Interviewer: How does a small helical protein hold on to a surface where greasy side chains lie among charged ones? Here that surface belongs to a putative quinol monooxygenase from Rhizobium, and the binder has 94 residues.

Target: MIYVIAHLKTHPGKGAEVVSDAAPLIAGTRKEAGCIFYDLYQKPGEPDTLVFVSQWESREALEAHFAEPHIVAFQKATAELVADGRIEVVHSDKVEVL

Starting binder: QRRFRATEESVAEAARYIRRYFREFGLSDDEARAVFRFMFRFASPRALAKVLYNQFGGEGGISEEELEEAVEALYERARESRNFDRFFEELRRQ

Backbone model:
């Protein structure tokens, strides 16, 4: 089981635009084989700080995701808007739901 | 067991498919470089080949398996390169 946390920092004042540009990415990603969930969050009080949180059935599914057309489209749309990014891939042996 | 070795012709075809793929998004050279670096780092060659085949495979004579082997060869060349920018420029010229 794999969780992915993708941190994005936009240029000043561009957070809302990146959120808007992410709509096709989110819709496309949720249809991919092996995508369990895929959500985008904007930090309260810091609209230029964004995080994608997602869960994947396998590493193979995740690697297929990174090749998808909706990823390329998002990167094109946000090329001048995103200042920095970091992707964390978390391999978990189990998940406990409380 | 797959022991297919990509030919120079199939590698060139894979490079053309990758350039065509990026062109569909209207990427500048700098944008295409960034996208390809991202894919090389995070996507598998098998996954990229599948996307390319789904987009373009019906137009050419290359099989999905041949395309996968050619894209794997491109990834291997990229990993062996000490200069990604030079590798990308060579890919772009094909």
């Amino acid at each position: 089981m794999i969780y992915v946390i993708a941190h994005l920092k936009t240029h000043p004042g561009k957070g809302a635009e990146v959120v808007s540009d992410a709509a096709p990415l989110i819709a496309g990603t949720r249809k991919e084989a092996g995508c369990i969930f895929y959500d985008l969050y904007q930090k309260p009080g810091e609209p230029d700080t964004l995080v994608f949180v997602s869960q994947w059935e396998s590493r193979e599914a995740l690697e297929a995701h990174f090749a998808e057309p909706h990823i390329v489209a998002f990167q094109k749309a946000t090329a001048e808007l995103v200042a920095d990014g970091r992707i964390e891939v978390v391999h978990s042996d189990k998940v406990e739901v409380l | 067991q797959r022991r297919f070795r990509a030919t120079e012709e199939s590698v060139a075809e894979a490079a053309r498919y990758i350039r065509r793929y990026f062109r569909e998004f209207g990427l500048s050279d700098d944008e295409a470089r960034a996208v390809f670096r991202f894919m090389f780092r995070f996507a598998s060659p098998r996954a990229l080949a599948k996307v390319l085949y789904n987009q373009f495979g019906g137009e050419g004579g290359i099989s999905e398996e041949e395309l996968e082997e050619a894209v794997e060869a491109l990834y291997e060349r990229a990993r062996e390169s000490r200069n990604f920018d030079r590798f990308f420029e060579e890919l772009r010229r094909q």

Designer: It has to cover the nonpolar parts without stranding charges away from water. Every structure and outcome here is a computed prediction, with no assay behind it. Initially, the binder's second helix lies across the target's Phe66, Ala67, Val72, Gln75 and Ile87, and its flanking helices add contacts.

Interviewer: What does the replacement K50M do in the binder's third helix?

Designer: Predicted binding is weaker. Neither lysine nor methionine touches the target steadily, so contacts don't explain it.

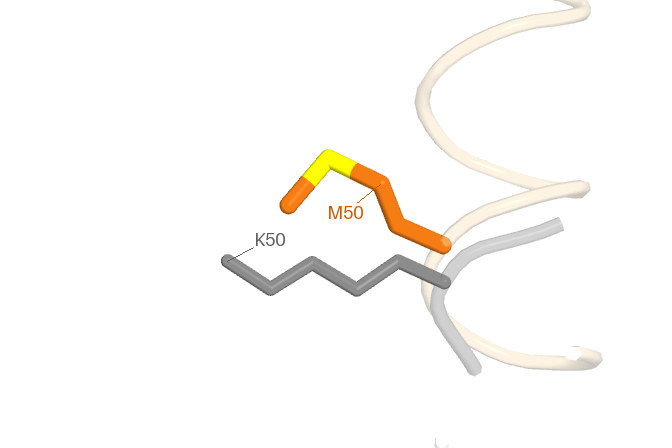
K50M, with no target residue near enough to draw; close-ups show old side chains gray, new ones orange and target residues blue. The close-ups each come from a single predicted structure, whose polar contacts are dashed; some don't hold up in repeat predictions, and the text doesn't count them.

Interviewer: And F25L, in the first helix?

Designer: It comes out behind in the prediction. The binder's Phe25 covers the target's Pro69, Val72 and Ala73, whereas leucine reaches only Val72. The ring's breadth probably matters.

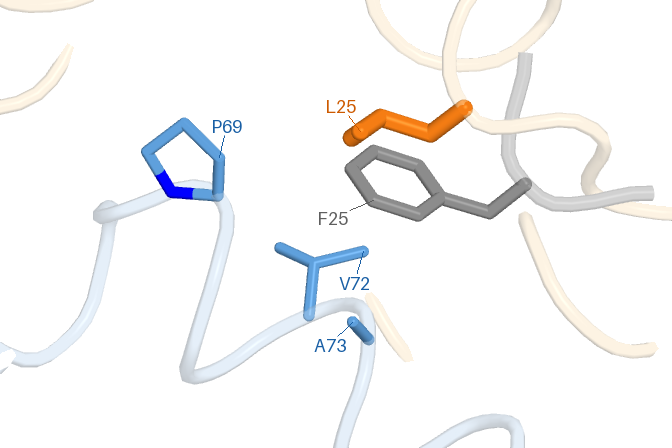
F25L with the target's Pro69, Val72 and Ala73.

Interviewer: What about A47T, in the third helix?

Designer: Predicted affinity drops sharply. Alanine rests against the target's Ala64, and with threonine no reliable placement of the binder emerges. A branched side chain may not fit there.

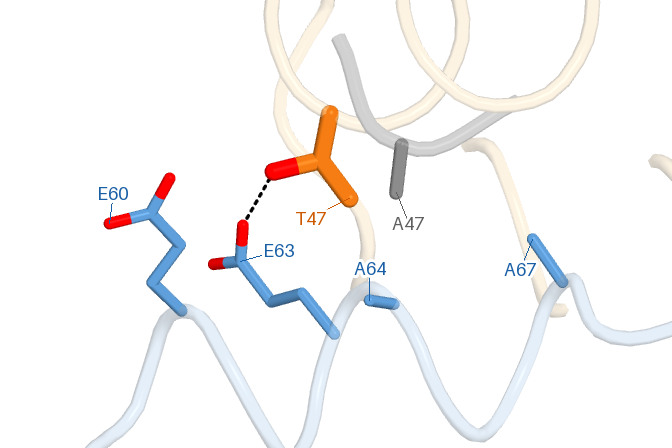
A47T with the target's Glu60, Glu63, Ala64 and Ala67.

Interviewer: How does L48Y fare next door?

Designer: It is far inferior by the score. Both leucine and tyrosine only graze the target's Ala67. Elsewhere, the binder's Phe38 gains the target's Ile71 while its Val35 loses Gln75, which hardly explains so large a change.

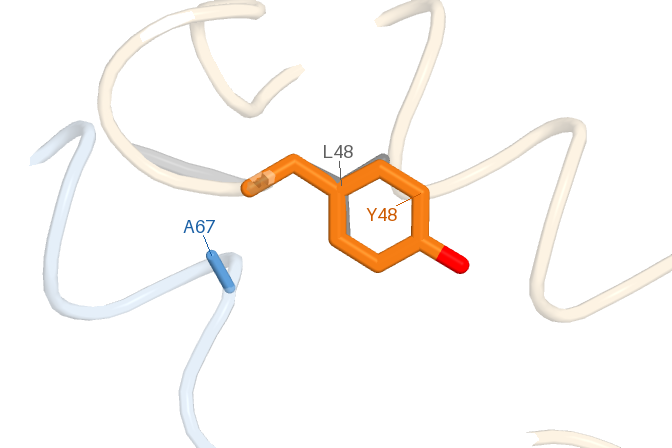
L48Y with the target's Ala67.

Interviewer: And a charge there, L48E?

Designer: That is expected to hurt badly. Glutamate makes the same glancing contact with Ala67, so the cause may lie within the binder.

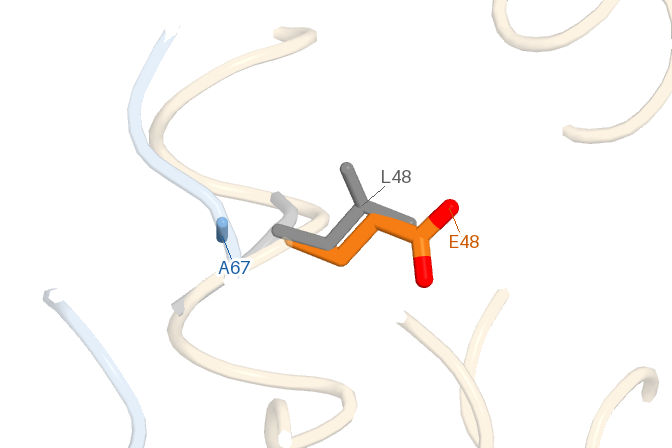
L48E with the target's Ala67.

Interviewer: What about something small, L48A?

Designer: Predicted binding is much weaker, despite added contacts elsewhere and the same faint touch on Ala67. Since larger, charged and smaller residues all lose, I infer that Leu48 supports the binder's own fold.

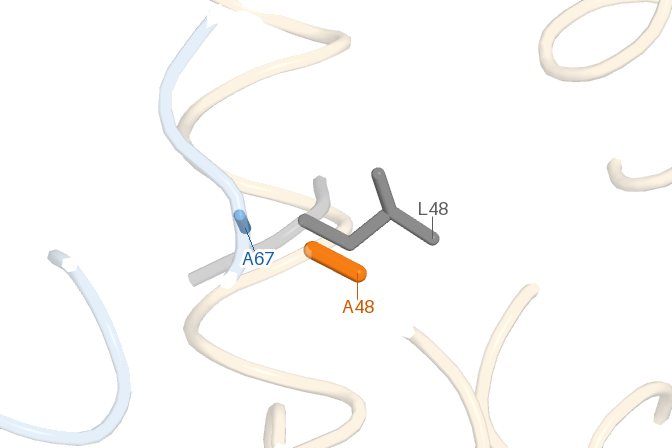
L48A with the target's Ala67.

Interviewer: The next step is E31Y, in the second helix.

Designer: It falls far behind in the prediction. The binder's Glu31 lies against the target's Lys76 and Ala79 and forms a salt bridge with Lys76, though it sits near the like-charged Glu80. Tyrosine trades that charge for bulk and leaves the binding arrangement uncertain.

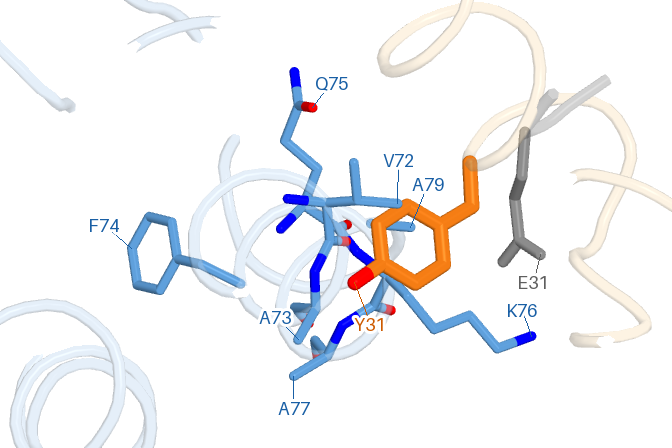
E31Y laid onto the earlier design's pose, with target residues including Gln75, Lys76 and Ala79.

Interviewer: And E31D, which keeps the charge?

Designer: Predicted affinity decreases steeply, again without a trustworthy pose. Aspartate is one carbon shorter, which suggests that charge alone is not enough and reach matters.

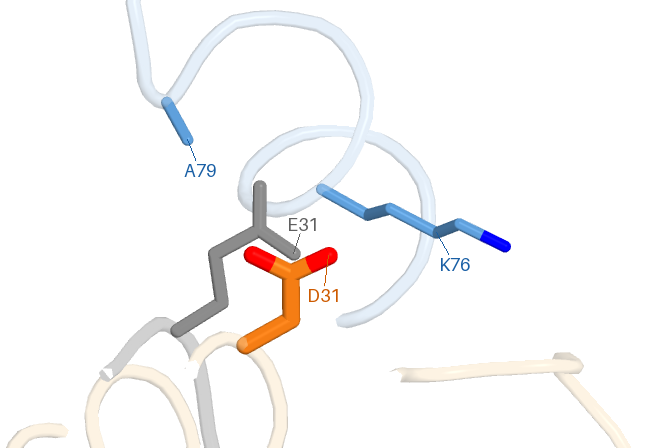
E31D with the target's Lys76 and Ala79.

Interviewer: What happens with M39Y, further along that helix?

Designer: Predicted binding is stronger, and this becomes the running best. Methionine touches the target's Ala67, whereas tyrosine lies against Phe66 and Val72 and hydrogen-bonds to the Phe66 backbone. A ring with a polar tip seems suited to a greasy patch with an available backbone group. The interface also shifts: the binder's Glu31 loses its salt bridge, and its Asp30 comes near the target's Glu80.

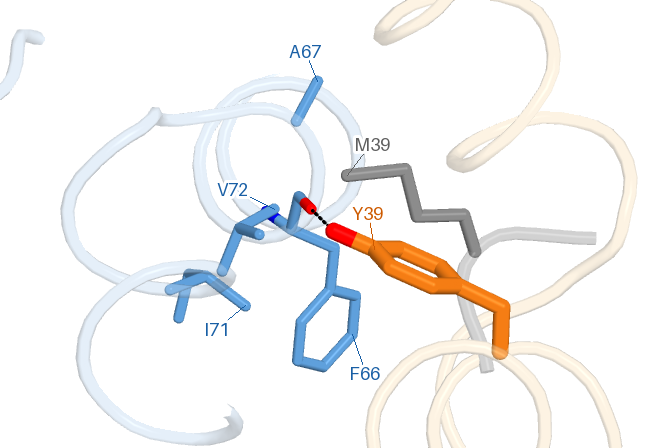
M39Y with the target's Phe66, Ala67, Ile71 and Val72.

Interviewer: From that design, what does Y39N do?

Designer: It is expected to hurt greatly, and the binder has no dependable placement. Asparagine can hydrogen-bond, but is probably too short and polar to replace the ring against Phe66 and Val72.

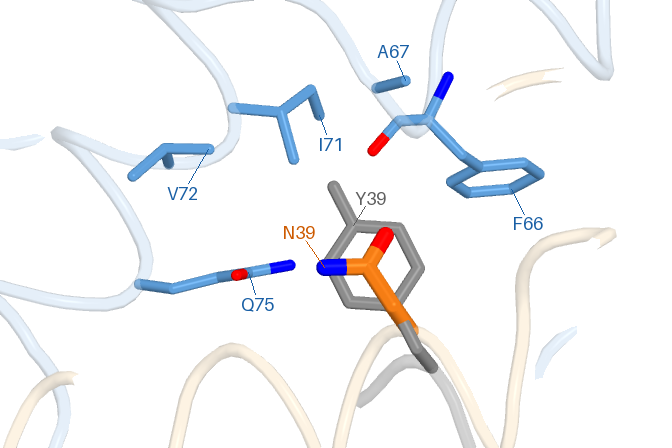
Y39N with target residues including Phe66, Ile71 and Val72.

Interviewer: And F42V, at the end of the second helix?

Designer: By the score, it is much inferior. The binder's Phe42 spans Gly85, Arg86 and Ile87 on a target strand. Valine keeps only Ile87, so being nonpolar seems insufficient without the size.

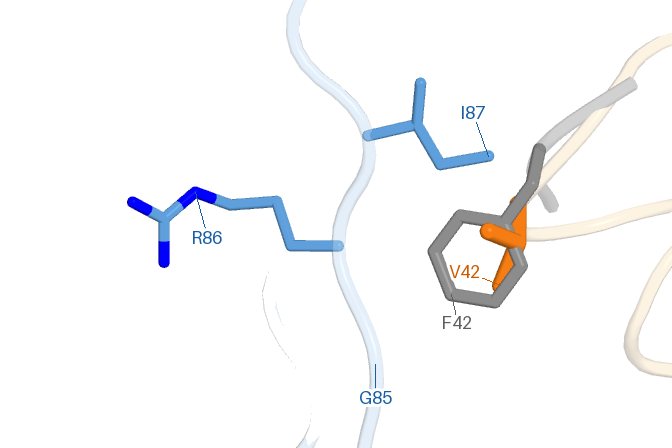
F42V with the target's Gly85, Arg86 and Ile87.

Interviewer: What about D30R, near that helix's beginning?

Designer: Predicted affinity increases, so the running best is now M39Y/D30R. Aspartate puts a negative charge near the target's Glu80, while arginine lies against Glu80 and forms a salt bridge with it. Turning repulsion into attraction is the likely benefit.

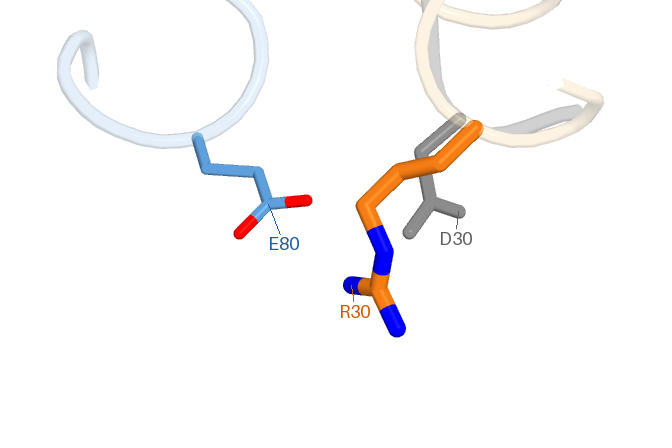
D30R with the target's Glu80.

Interviewer: On that background, how does E31Q do?

Designer: Predicted binding is far weaker. Glutamine keeps the contact with the target's Lys76, hydrogen-bonds to its backbone and adds Ala79, so the contacts offer little explanation. Glutamate has no salt bridge to Lys76 in the running best, though its charge may still count.

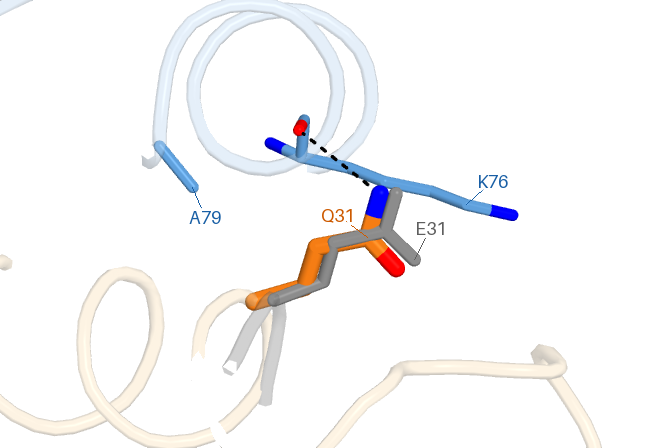
E31Q with the target's Lys76 and Ala79.

Interviewer: And reversing the charge, E31K?

Designer: It comes out far behind in the prediction, with no convincing pose. Lysine would bring a positive charge beside the target's Lys76. Taken together, the replacements here suggest a need for both glutamate's length and its charge.

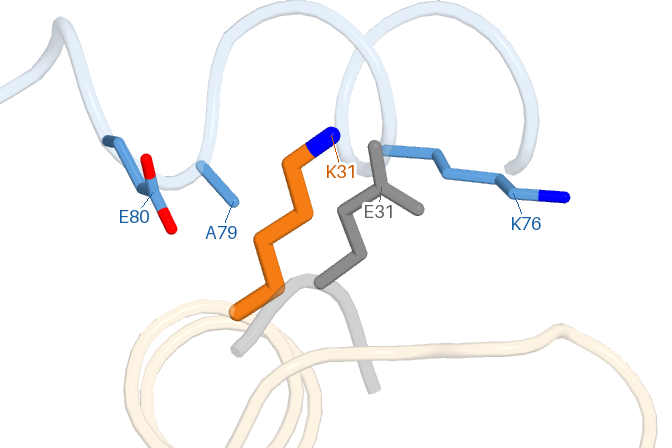
E31K with the target's Lys76, Ala79 and Glu80.

Interviewer: What does A34L do, one helical turn along?

Designer: Predicted affinity falls substantially. Leucine touches the target's Ala79 just as alanine does, but the binder loses Tyr39's hydrogen bond and the salt bridge from its Arg41 to the target's Asp84. Leucine may nudge the helix out of position.

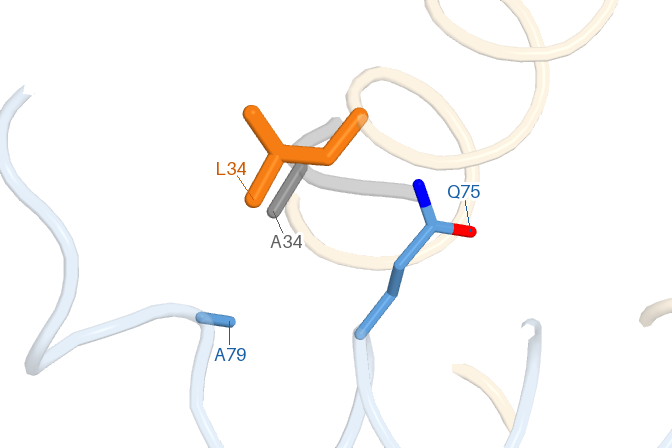
A34L with the target's Gln75 and Ala79.

Interviewer: And L27M, in the loop between the first two helices?

Designer: It comes out ahead in the prediction and joins the running best. Both residues lie against the target's Lys76. The binder's Glu31 regains Ala79, while its Phe25 and Val35 lose Val72. Flexible methionine may settle better along the lysine's carbon chain, but the contacts give no clear reason.

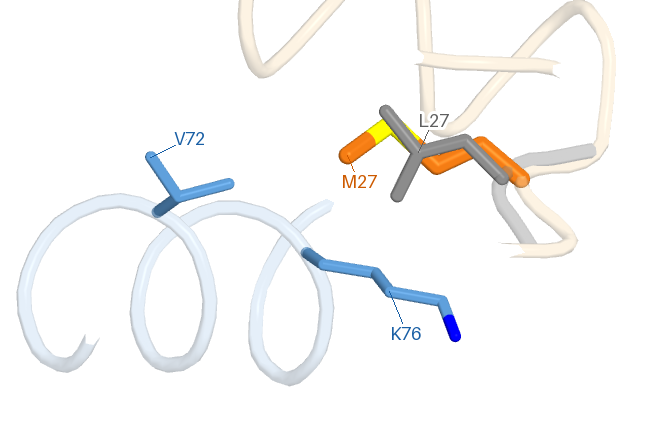
L27M with the target's Val72 and Lys76.

Interviewer: With that in place, what about A34H?

Designer: Predicted binding is essentially unchanged, so alanine stays. Histidine keeps the target's Ala79 and adds packing and a hydrogen bond with Gln75, without net benefit. Size alone therefore seems not to be leucine's problem; shape or polarity may matter.

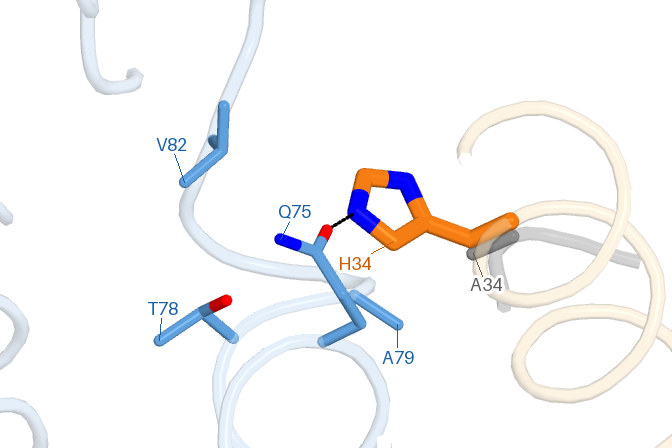
A34H with the target's Gln75, Thr78, Ala79 and Val82.

Interviewer: How does K50M fare on this background?

Designer: It is inferior by the score again. Lysine now touches the target's Ala67, and methionine touches both Ala64 and Ala67, but the binder's Glu31 loses Ala79 and its Ala47 loses Phe66. Two losses with different contacts hint that lysine's charge is useful, though its role is unclear.

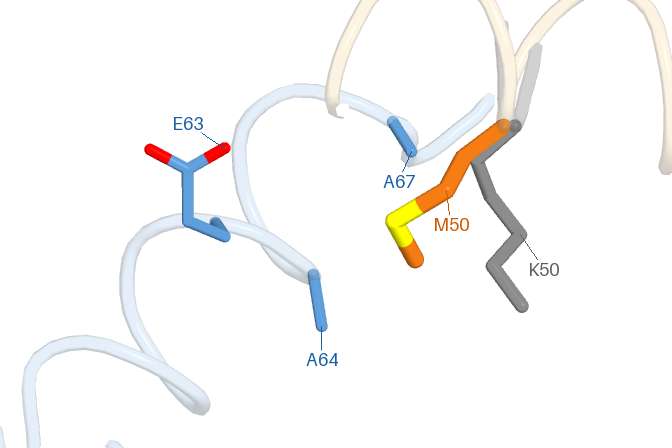
K50M with the target's Glu63, Ala64 and Ala67.

Interviewer: Which design is best overall?

Designer: L27M/D30R/M39Y, which is far ahead of the start in the prediction and has a confidently modelled interface.

Final binder: QRRFRATEESVAEAARYIRRYFREFGMSDREARAVFRFYFRFASPRALAKVLYNQFGGEGGISEEELEEAVEALYERARESRNFDRFFEELRRQ

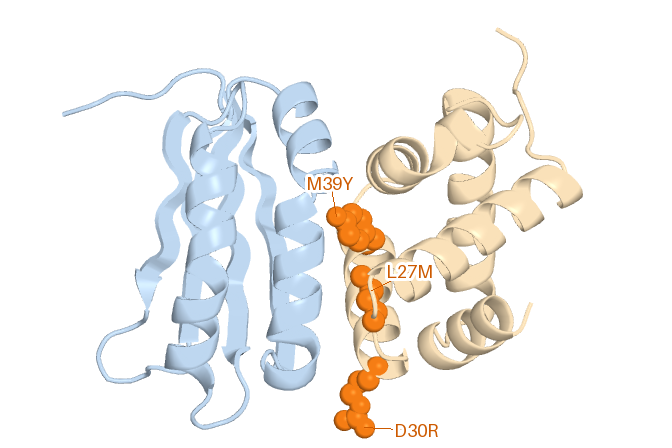
The final complex, with the target pale blue, the binder pale orange and side chains that differ from the start as orange spheres.

Interviewer: What does this target want from a binder?

Designer: The predictions favor aromatic rings along the binder's second helix. Tyr39 covers the target's Phe66, Ile71 and Val72 and hydrogen-bonds to the backbone, while Phe42 covers Arg86 and Ile87. Phe38 lies on Phe66, Ile71 and Gln75, although no replacement tests it.

Around that core, they favor the binder's Arg30 opposite the target's Glu80, and its Glu31 and Met27 against Lys76. They also favor keeping the binder's Phe25, small Ala47, Leu48 and Lys50, with alanine or histidine at 34.

The things to avoid on the binder are shrinking the rings at 25, 39 or 42, a negative charge at 30, a shorter, neutral or positive side chain at 31, leucine at 34 and threonine at 47. An added contact is not enough by itself, and a residue that scarcely meets the target can still matter greatly to predicted binding.